Interviewer: The target is a Flavobacterium protein, the Activator of Hsp90 ATPase homologue 1/2-like C-terminal domain-containing protein: MITVQNTIHASIDKVWDFWTLPEHIKKWNIAIDDWFTQEVDNDLSEGGKFKYKMSKKDGSLSFDFEGIYTKVENLSLIEYRLDDNRTGKVSFEHNGNTVKITETFEPTKQDSESMQEKWCQTVIDNLKKYVENN

The starting nanobody is: EVQLVESGGGLVQPGGSLTLSCAASGFTLDFRVAAWYRQAPGKKRELVAGILPLAIAGYMDSVKGRFTISRDNAKNSVYLQMNSLRAEDTAVYYCATEDLLIRGSEIVWGQGTLVTVSS

Backbone model:
Amino acid sequence: MITVQNTIHASIDKVWDFWTLPEHIKKWNIAIDDWFTQEVDNDLSEGGKFKYKMSKKDGSLSFDFEGIYTKVENLSLIEYRLDDNRTGKVSFEHNGNTVKITETFEPTKQDSESMQEKWCQTVIDNLKKYVENN
Amino acid sequence: EVQLVESGGGLVQPGGSLTLSCAASGFTLDFRVAAWYRQAPGKKRELVAGILPLAIAGYMDSVKGRFTISRDNAKNSVYLQMNSLRAEDTAVYYCATEDLLIRGSEIVWGQGTLVTVSS
């Protein structure tokens, strides 16, 4: 299991909305400069499906990141399972106007764990930047 | 020397299966997107499948459910499992990679491996 985290200076309601709403997900859910999240479908409920279409800006490549939610506790916890059965969870711990977001996930064997940690930490850092500047 | 070498092509009957392999040397596949392209005679080279870090994969519509891309960065290799092959899958298949950390990095191409699907 790999863990990434950051502390975001915003209300829990704002952080939750920014994590879960498609119009926000498109803004922060990207780890590299030449790529963007083109489309997001997000049925945030237990058994609901999500799909993020990640595309290269020059239009040459596009990929779908997909899974199913296995638990949703409003403002607190999201658990998911990917199409290849790897699992993850996102916890939200808040104190005043500060939220600690923690994502713990099963790594793929196809990549080194250090590379996967760096990729996911970059995504969480993008979320922090986006939430705090909007 | 930076190289990608494809293997596993050949002649197969419709409905059959092949596994293509792509071995990288002179560089590592860490932080790279890898992809398989194909080119049939008289046609443009087209993207078949690609894979990002974290095993995030994408496929052209006509191969979804039949082809599976994977990678093994410890073996510095990329694979394409091709099932339920059709005559229209006949092409030279090329492996390609691109560095994700270097803006505007050059694409590394393999030499290609021929896949022929015919009865």
């Amino acid at each position: 299991m790999i863990t990434v985290q950051n502390t975001i200076h915003a209300s829990i309601d704002k952080v939750w909305d920014f994590w879960t709403l498609p119009e926000h997900i498109k803004k922060w859910n990207i780890a590299i400069d030449d790529w963007f999240t083109q489309e997001v479908d997000n049925d945030l409920s237990e058994g609901g499906k999500f799909k993020y279409k990640m595309s290269k800006k020059d239009g040459s490549l596009s990929f779908d990141f997909e899974g199913i939610y296995t638990k949703v506790e409003n403002l607190s916890l999201i658990e998911y399972r990917l199409d290849d059965n790897r699992t993850g969870k996102v916890s939200f711990e808040h104190n005043g106007n500060t939220v600690k977001i923690t994502e713990t996930f099963e790594p793929t064997k196809q990549d080194s764990e250090s590379m996967q940690e760096k990729w996911c930490q970059t995504v969480i850092d993008n979320l922090k930047k986006y939430v705090e500047n909007n | 020397e930076v190289q990608l070498v494809e293997s596993g092509g050949g002649l197969v009957q419709p409905g059959g299966s092949l596994t293509l392999s792509c071995a990288a040397s002179g560089f590592t596949l860490d932080f790279r997107v890898a992809a398989w392209y194909r080119q049939a005679p008289g046609k443009k080279r087209e993207l078949v499948a690609g894979i990002l870090p974290l095993a995030i994969a994408g496929y052209m519509d006509s191969v979804k459910g039949r082809f599976t891309i994977s990678r093994d960065n410890a073996k510095n290799s990329v694979y394409l499992q091709m099932n339920s092959l059709r005559a229209e899958d006949t092409a030279v298949y090329y492996c390609a990679t691109e560095d994700l950390l270097i803006r505007g990095s050059e694409i590394v191409w393999g030499q290609g491996t021929l896949v022929t699907v015919s009865s």

Where do they meet?

Designer: The nanobody's CDR loops cover a hydrophobic surface including target W35, L61, F63, M115 and W119. Binder R71, E98 and R103 form salt bridges with target D111, K56 and D34, respectively. Numbering is sequential along each chain. All structures and binding effects here are computed estimates, untested by experiment.

Interviewer: Each round is compared with the parent, the best design so far. What do L54H in CDR2 and L100W in CDR3 do?

Designer: The modelled interface deteriorates sharply. In the parent, both leucines touch target W119, and the backbone at 54 hydrogen-bonds to target R86 and D111. The variant cannot be placed reliably, so contacts offer no explanation.

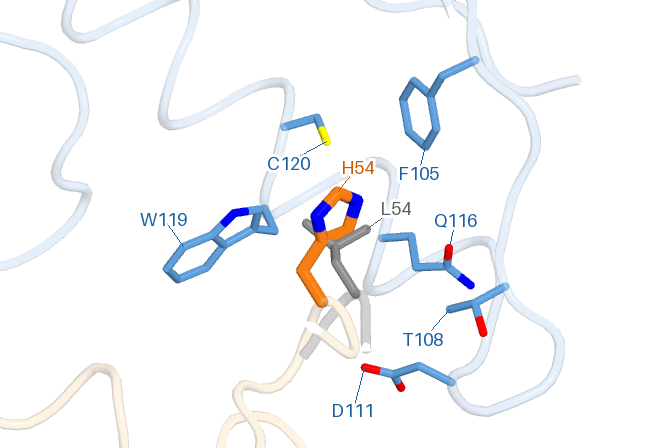
L54H near target Q116, W119 and C120, with the old side chain gray, the new orange and target residues blue. Here and below, any dashes link polar atoms that lie close in one sampled model; a bond that most other predictions lack is treated as absent in the text.

Interviewer: And I51R with L54G, both in CDR2?

Designer: The interface deteriorates. Arginine adds a salt bridge to target D111, and glycine keeps the backbone bonds but loses leucine's packing against target Q116, W119 and C120. That loss may outweigh the new charge pair.

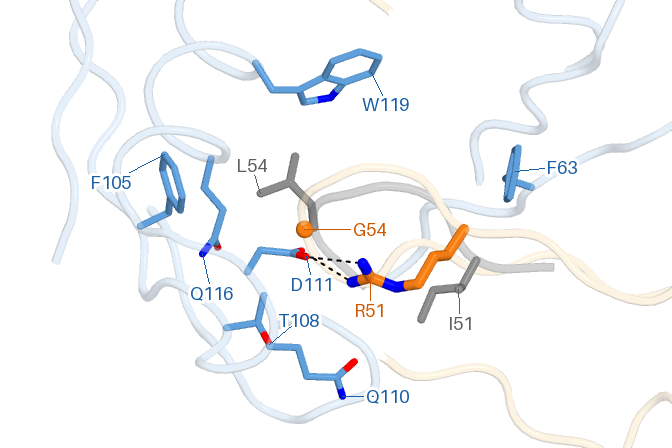
L54G and I51R near target F63, D111 and Q116.

Interviewer: What about F31I in CDR1 with L54V?

Designer: A large deterioration follows. Binder position 31 trades target M115 for W119, while valine loses target C120 and both backbone bonds. Branching close to the backbone may distort CDR2, though neither swap is isolated.

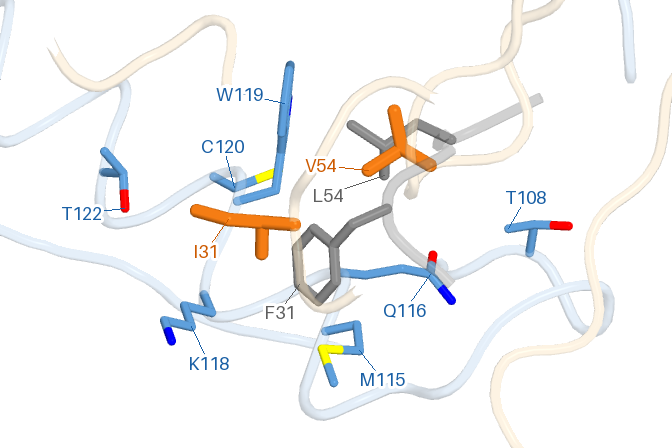
L54V and F31I near target M115, Q116 and W119.

Interviewer: Suppose P53G accompanies L54G?

Designer: The model deteriorates badly, with no dependable binding position. Binder P53 normally rests on target M115 and W119. Two glycines remove packing surface and probably loosen the loop.

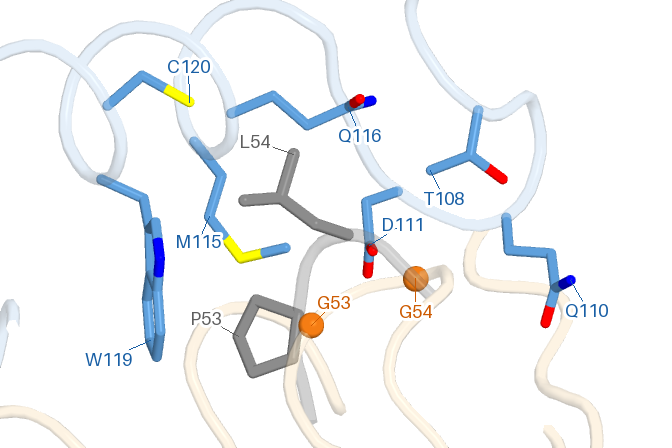
L54G and P53G, overlaid on the parent's pose, near target M115, Q116 and W119.

Interviewer: How about P53I with R103K in CDR3?

Designer: The modelled interface improves, and this becomes the parent. Isoleucine keeps target M115 and W119 and also reaches D111. Lysine touches target D34 without arginine's salt bridge, and binder L54 loses target W119. Fuller packing at 53 could explain the gain, but the swaps are not separated.

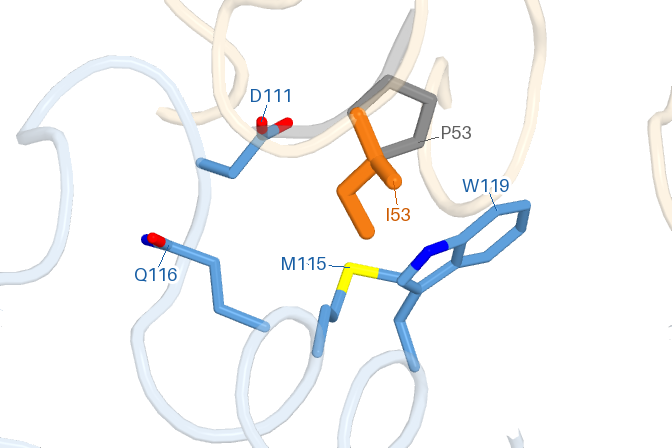
P53I near target D111, M115 and W119.

Interviewer: What does D30V do in CDR1?

Designer: The interface deteriorates greatly. Either side chain touches target M115, and binder N73 merely changes how it bonds to the backbone of target Q110. The contacts do not explain so large an effect.

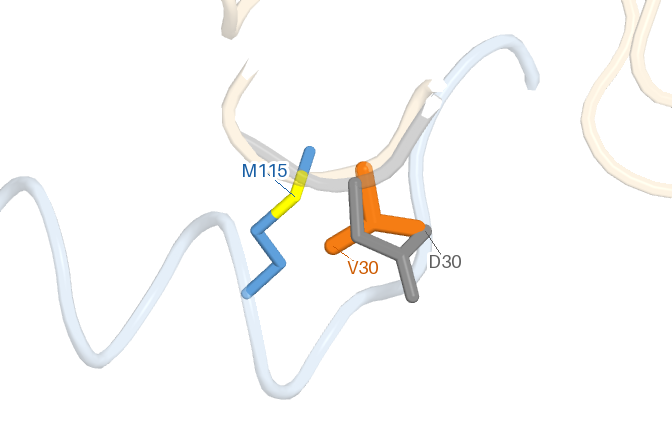
D30V beside target M115.

Interviewer: And I53Y?

Designer: It deteriorates. Tyrosine keeps target W119 but leaves D111 and M115 for I32 and M54. Binder L54 and R71 both lose their bonds to target D111, suggesting that the ring displaces this polar network.

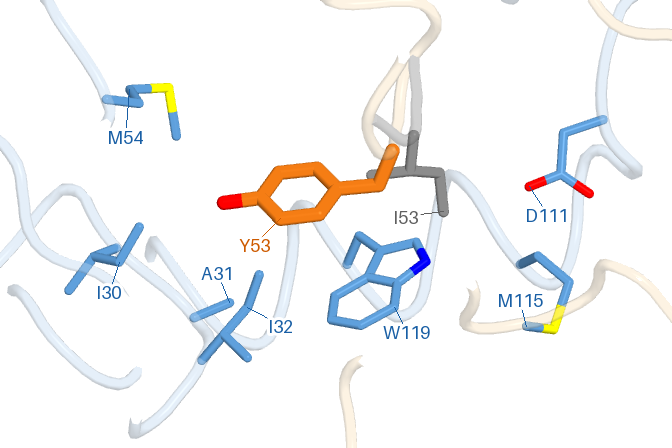
I53Y near target I32, M54, M115 and W119.

Interviewer: What comes of I51V with L100H?

Designer: This round brings a deterioration. Binder position 51 only grazes the target either way, while histidine keeps target I32 and W119 but loses W35. A polar ring may suit that hydrophobic patch less than leucine does.

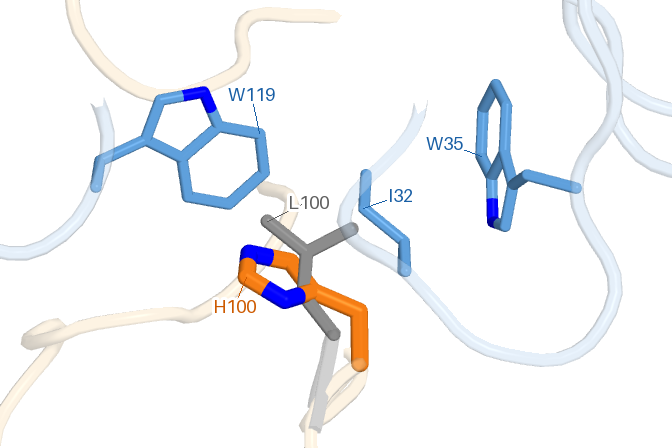
L100H among target I32, W35 and W119.

Interviewer: And I56Y in CDR2 with E98W in CDR3?

Designer: The predicted interface deteriorates severely. Tyrosine adds target F63 to isoleucine's contacts with target M54 and F65, but tryptophan gives up the salt bridge to target K56. Binder V33 also loses target L61 and F63. Lost charge and added bulk may both contribute.

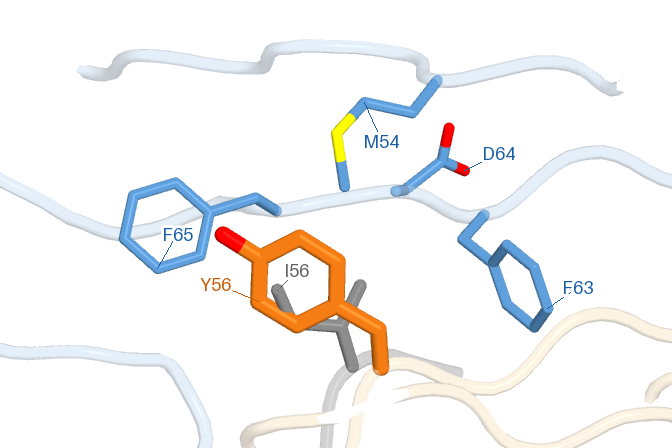
I56Y near target M54, F63 and F65.

Interviewer: What if F31Q comes with E98Y?

Designer: Again the deterioration is large. Glutamine keeps target M115 but loses K118. Tyrosine lies against target K56 and L61, yet cannot supply glutamate's negative charge. Either swap could be costly.

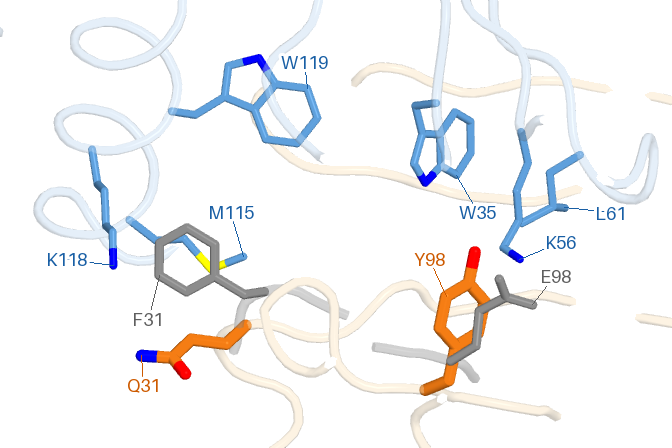
E98Y and F31Q near target K56, L61, M115 and K118.

Interviewer: How does I56F fare alone?

Designer: The interface deteriorates. Phenylalanine still meets target M54 and F65, but binder R71, E98 and L100 each lose some packing. The larger ring may shift how the nanobody sits.

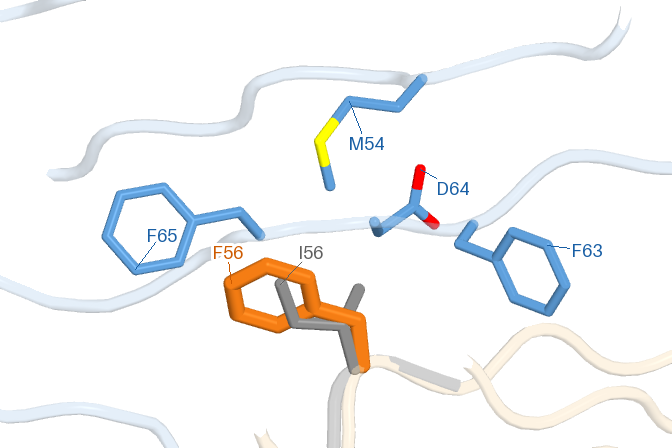
I56F near target M54 and F65.

Interviewer: And the neighboring swaps L54Y and A55N?

Designer: The model deteriorates steeply. Tyrosine reaches target F65, L82 and F105 but leaves C120, while asparagine exchanges packing on target T108 for a hydrogen bond to target D84. Binder V33, R71 and L100 lose contacts, so the local gains may compromise the wider fit.

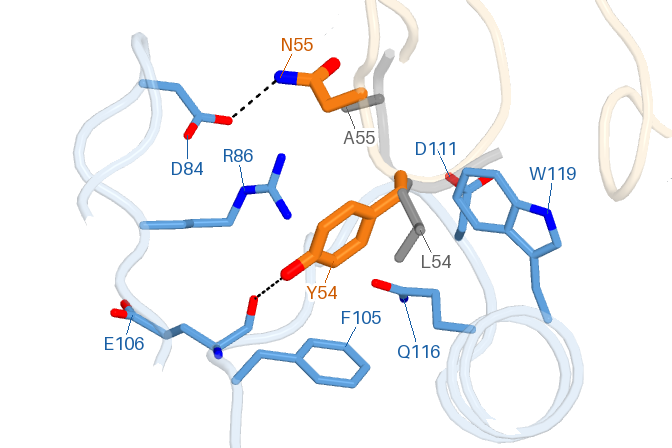
L54Y and A55N near target D84, R86 and F105.

Interviewer: What about G50N with A57V, also in CDR2?

Designer: The interface is essentially unchanged, so the parent stays. Asparagine adds packing on target L61 and F63 and a bond to the backbone of target S62, without evident benefit. Valine retains alanine's backbone bond to target D64, which needs no particular side chain.

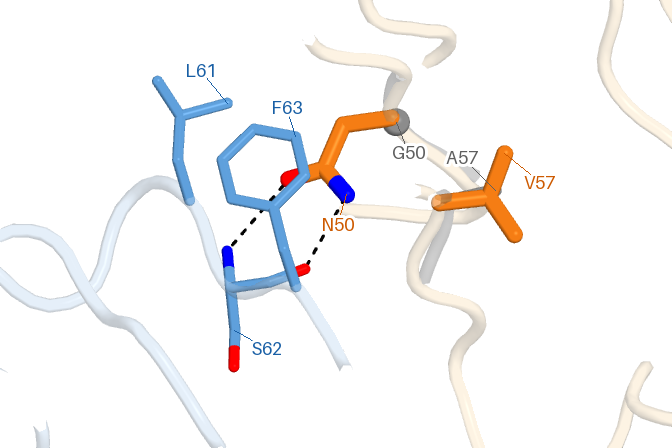
G50N and A57V near target L61, S62 and F63.

Interviewer: And I102V with S105A in CDR3?

Designer: The modelled interface improves, and both swaps carry forward. Neither old residue touches the target consistently, and the new ones only brush target D34, so the contacts leave this gain unexplained.

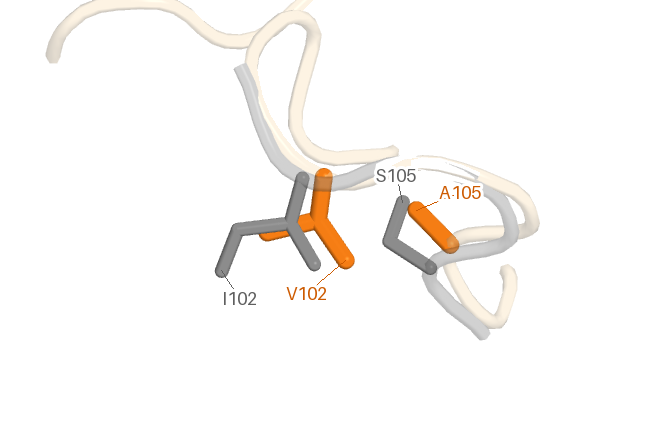
I102V and S105A, with no target residue close enough to draw.

Interviewer: What does L54W do to this parent?

Designer: The interface deteriorates. Tryptophan keeps the backbone bonds and reaches target F65, L82 and F105, but loses C120. Binder V33 loses target W35, and binder L100 loses target W119. As with tyrosine, a big ring here seems to disturb packing elsewhere.

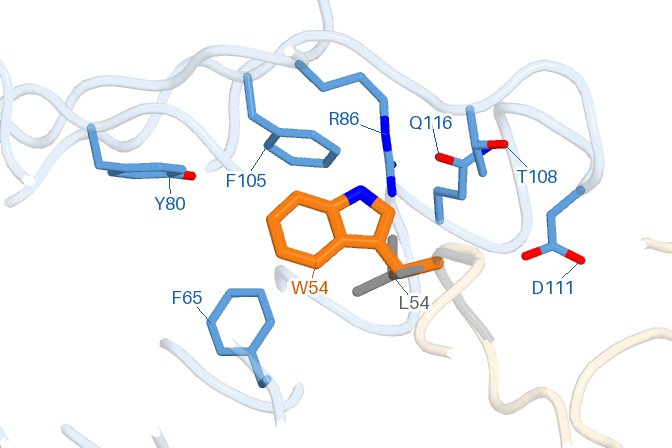
L54W near target F65, F105 and Q116.

Interviewer: And V33L in CDR1?

Designer: That swap produces a deterioration. Leucine holds target L61 and F63 but loses W35, and binder E98 and K103 shed some packing. Compact valine probably fits this aromatic surface better.

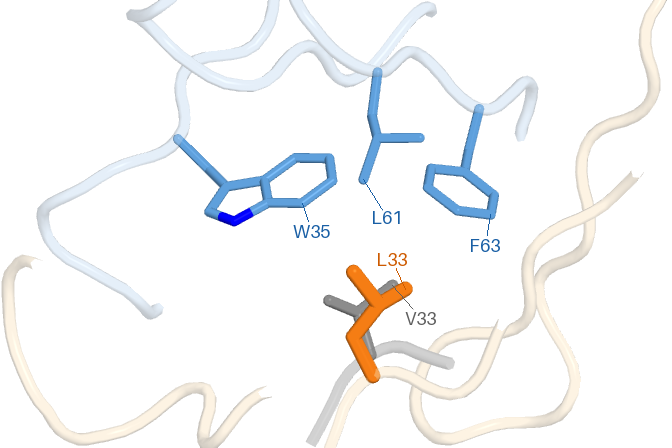
V33L near target W35, L61 and F63.

Interviewer: What happens with E98D?

Designer: The modelled interface deteriorates sharply. Aspartate keeps the salt bridge to target K56 but no longer packs against it. Being one carbon shorter is its only difference, which suggests that reach matters as well as charge.

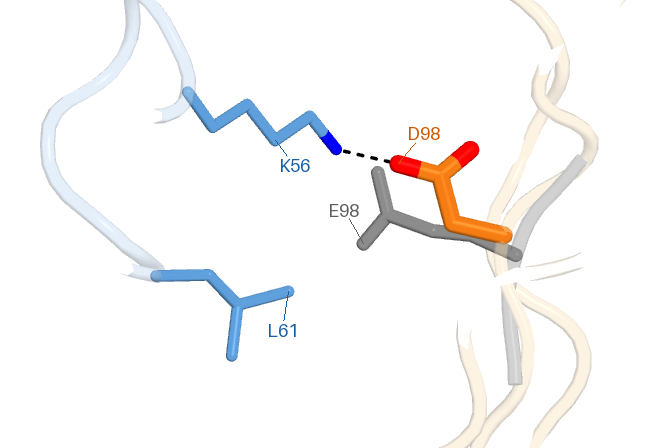
E98D near target K56 and L61.

Interviewer: And G58T in CDR2?

Designer: The interface improves, and the swap is kept. Glycine scarcely meets target F63, whereas threonine packs against it and hydrogen-bonds to the backbone of target S62. Binder I56 now reaches target F63 too. Threonine's methyl and hydroxyl plausibly suit a ring beside exposed backbone.

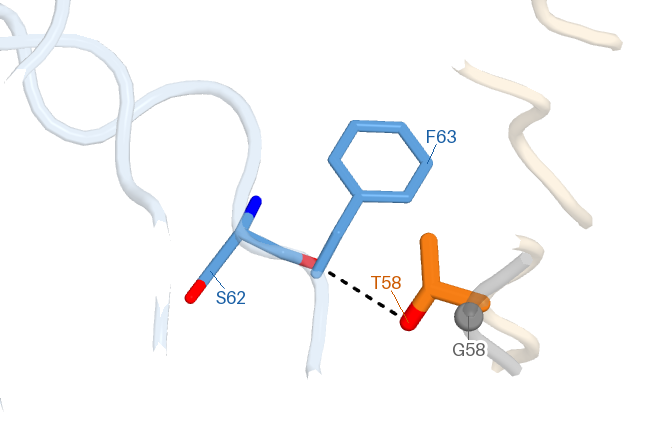
G58T near target S62 and F63.

Interviewer: Which design ranks highest overall?

Designer: The one carrying P53I, G58T, I102V, R103K and S105A. Its interface is confidently modelled and predicted to be far better than the start's: EVQLVESGGGLVQPGGSLTLSCAASGFTLDFRVAAWYRQAPGKKRELVAGILILAIATYMDSVKGRFTISRDNAKNSVYLQMNSLRAEDTAVYYCATEDLLVKGAEIVWGQGTLVTVSS

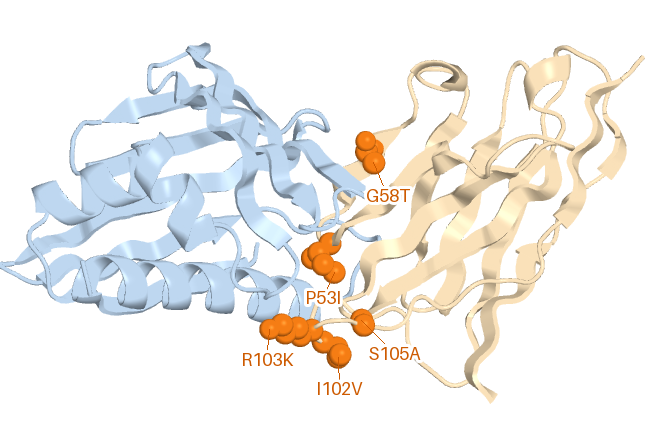
The whole complex, with the target pale blue, the binder pale orange and side chains that differ from the start as orange spheres.

Interviewer: What does this target want from a binder?

Designer: The predictions favor moderately sized aliphatic side chains across the core: binder V33 on target L61 and F63, binder I53 on target M115 and W119, binder L54 on target Q116 and C120, binder I56 on target M54, F63 and F65, and binder L100 on target I32, W35 and W119. Binder F31 adds a ring against the helix carrying target M115.

Around that core, they favor glutamate at 98 for target K56, threonine at 58 for target S62 and F63, and aspartate over valine at 30. The best model also keeps binder R71, N73 and the backbone of L54 bonded to the patch formed by target R86, Q110 and D111.

They disfavor aromatic rings at binder 53, 54 and 56, a longer side chain at 33 and a shorter acid at 98. Shrinking 54 or removing the charge at 98 also looks unfavorable, though that evidence comes only from paired swaps. Above all, the predictions argue against bulk that gains contacts locally while loosening the rest of the interface.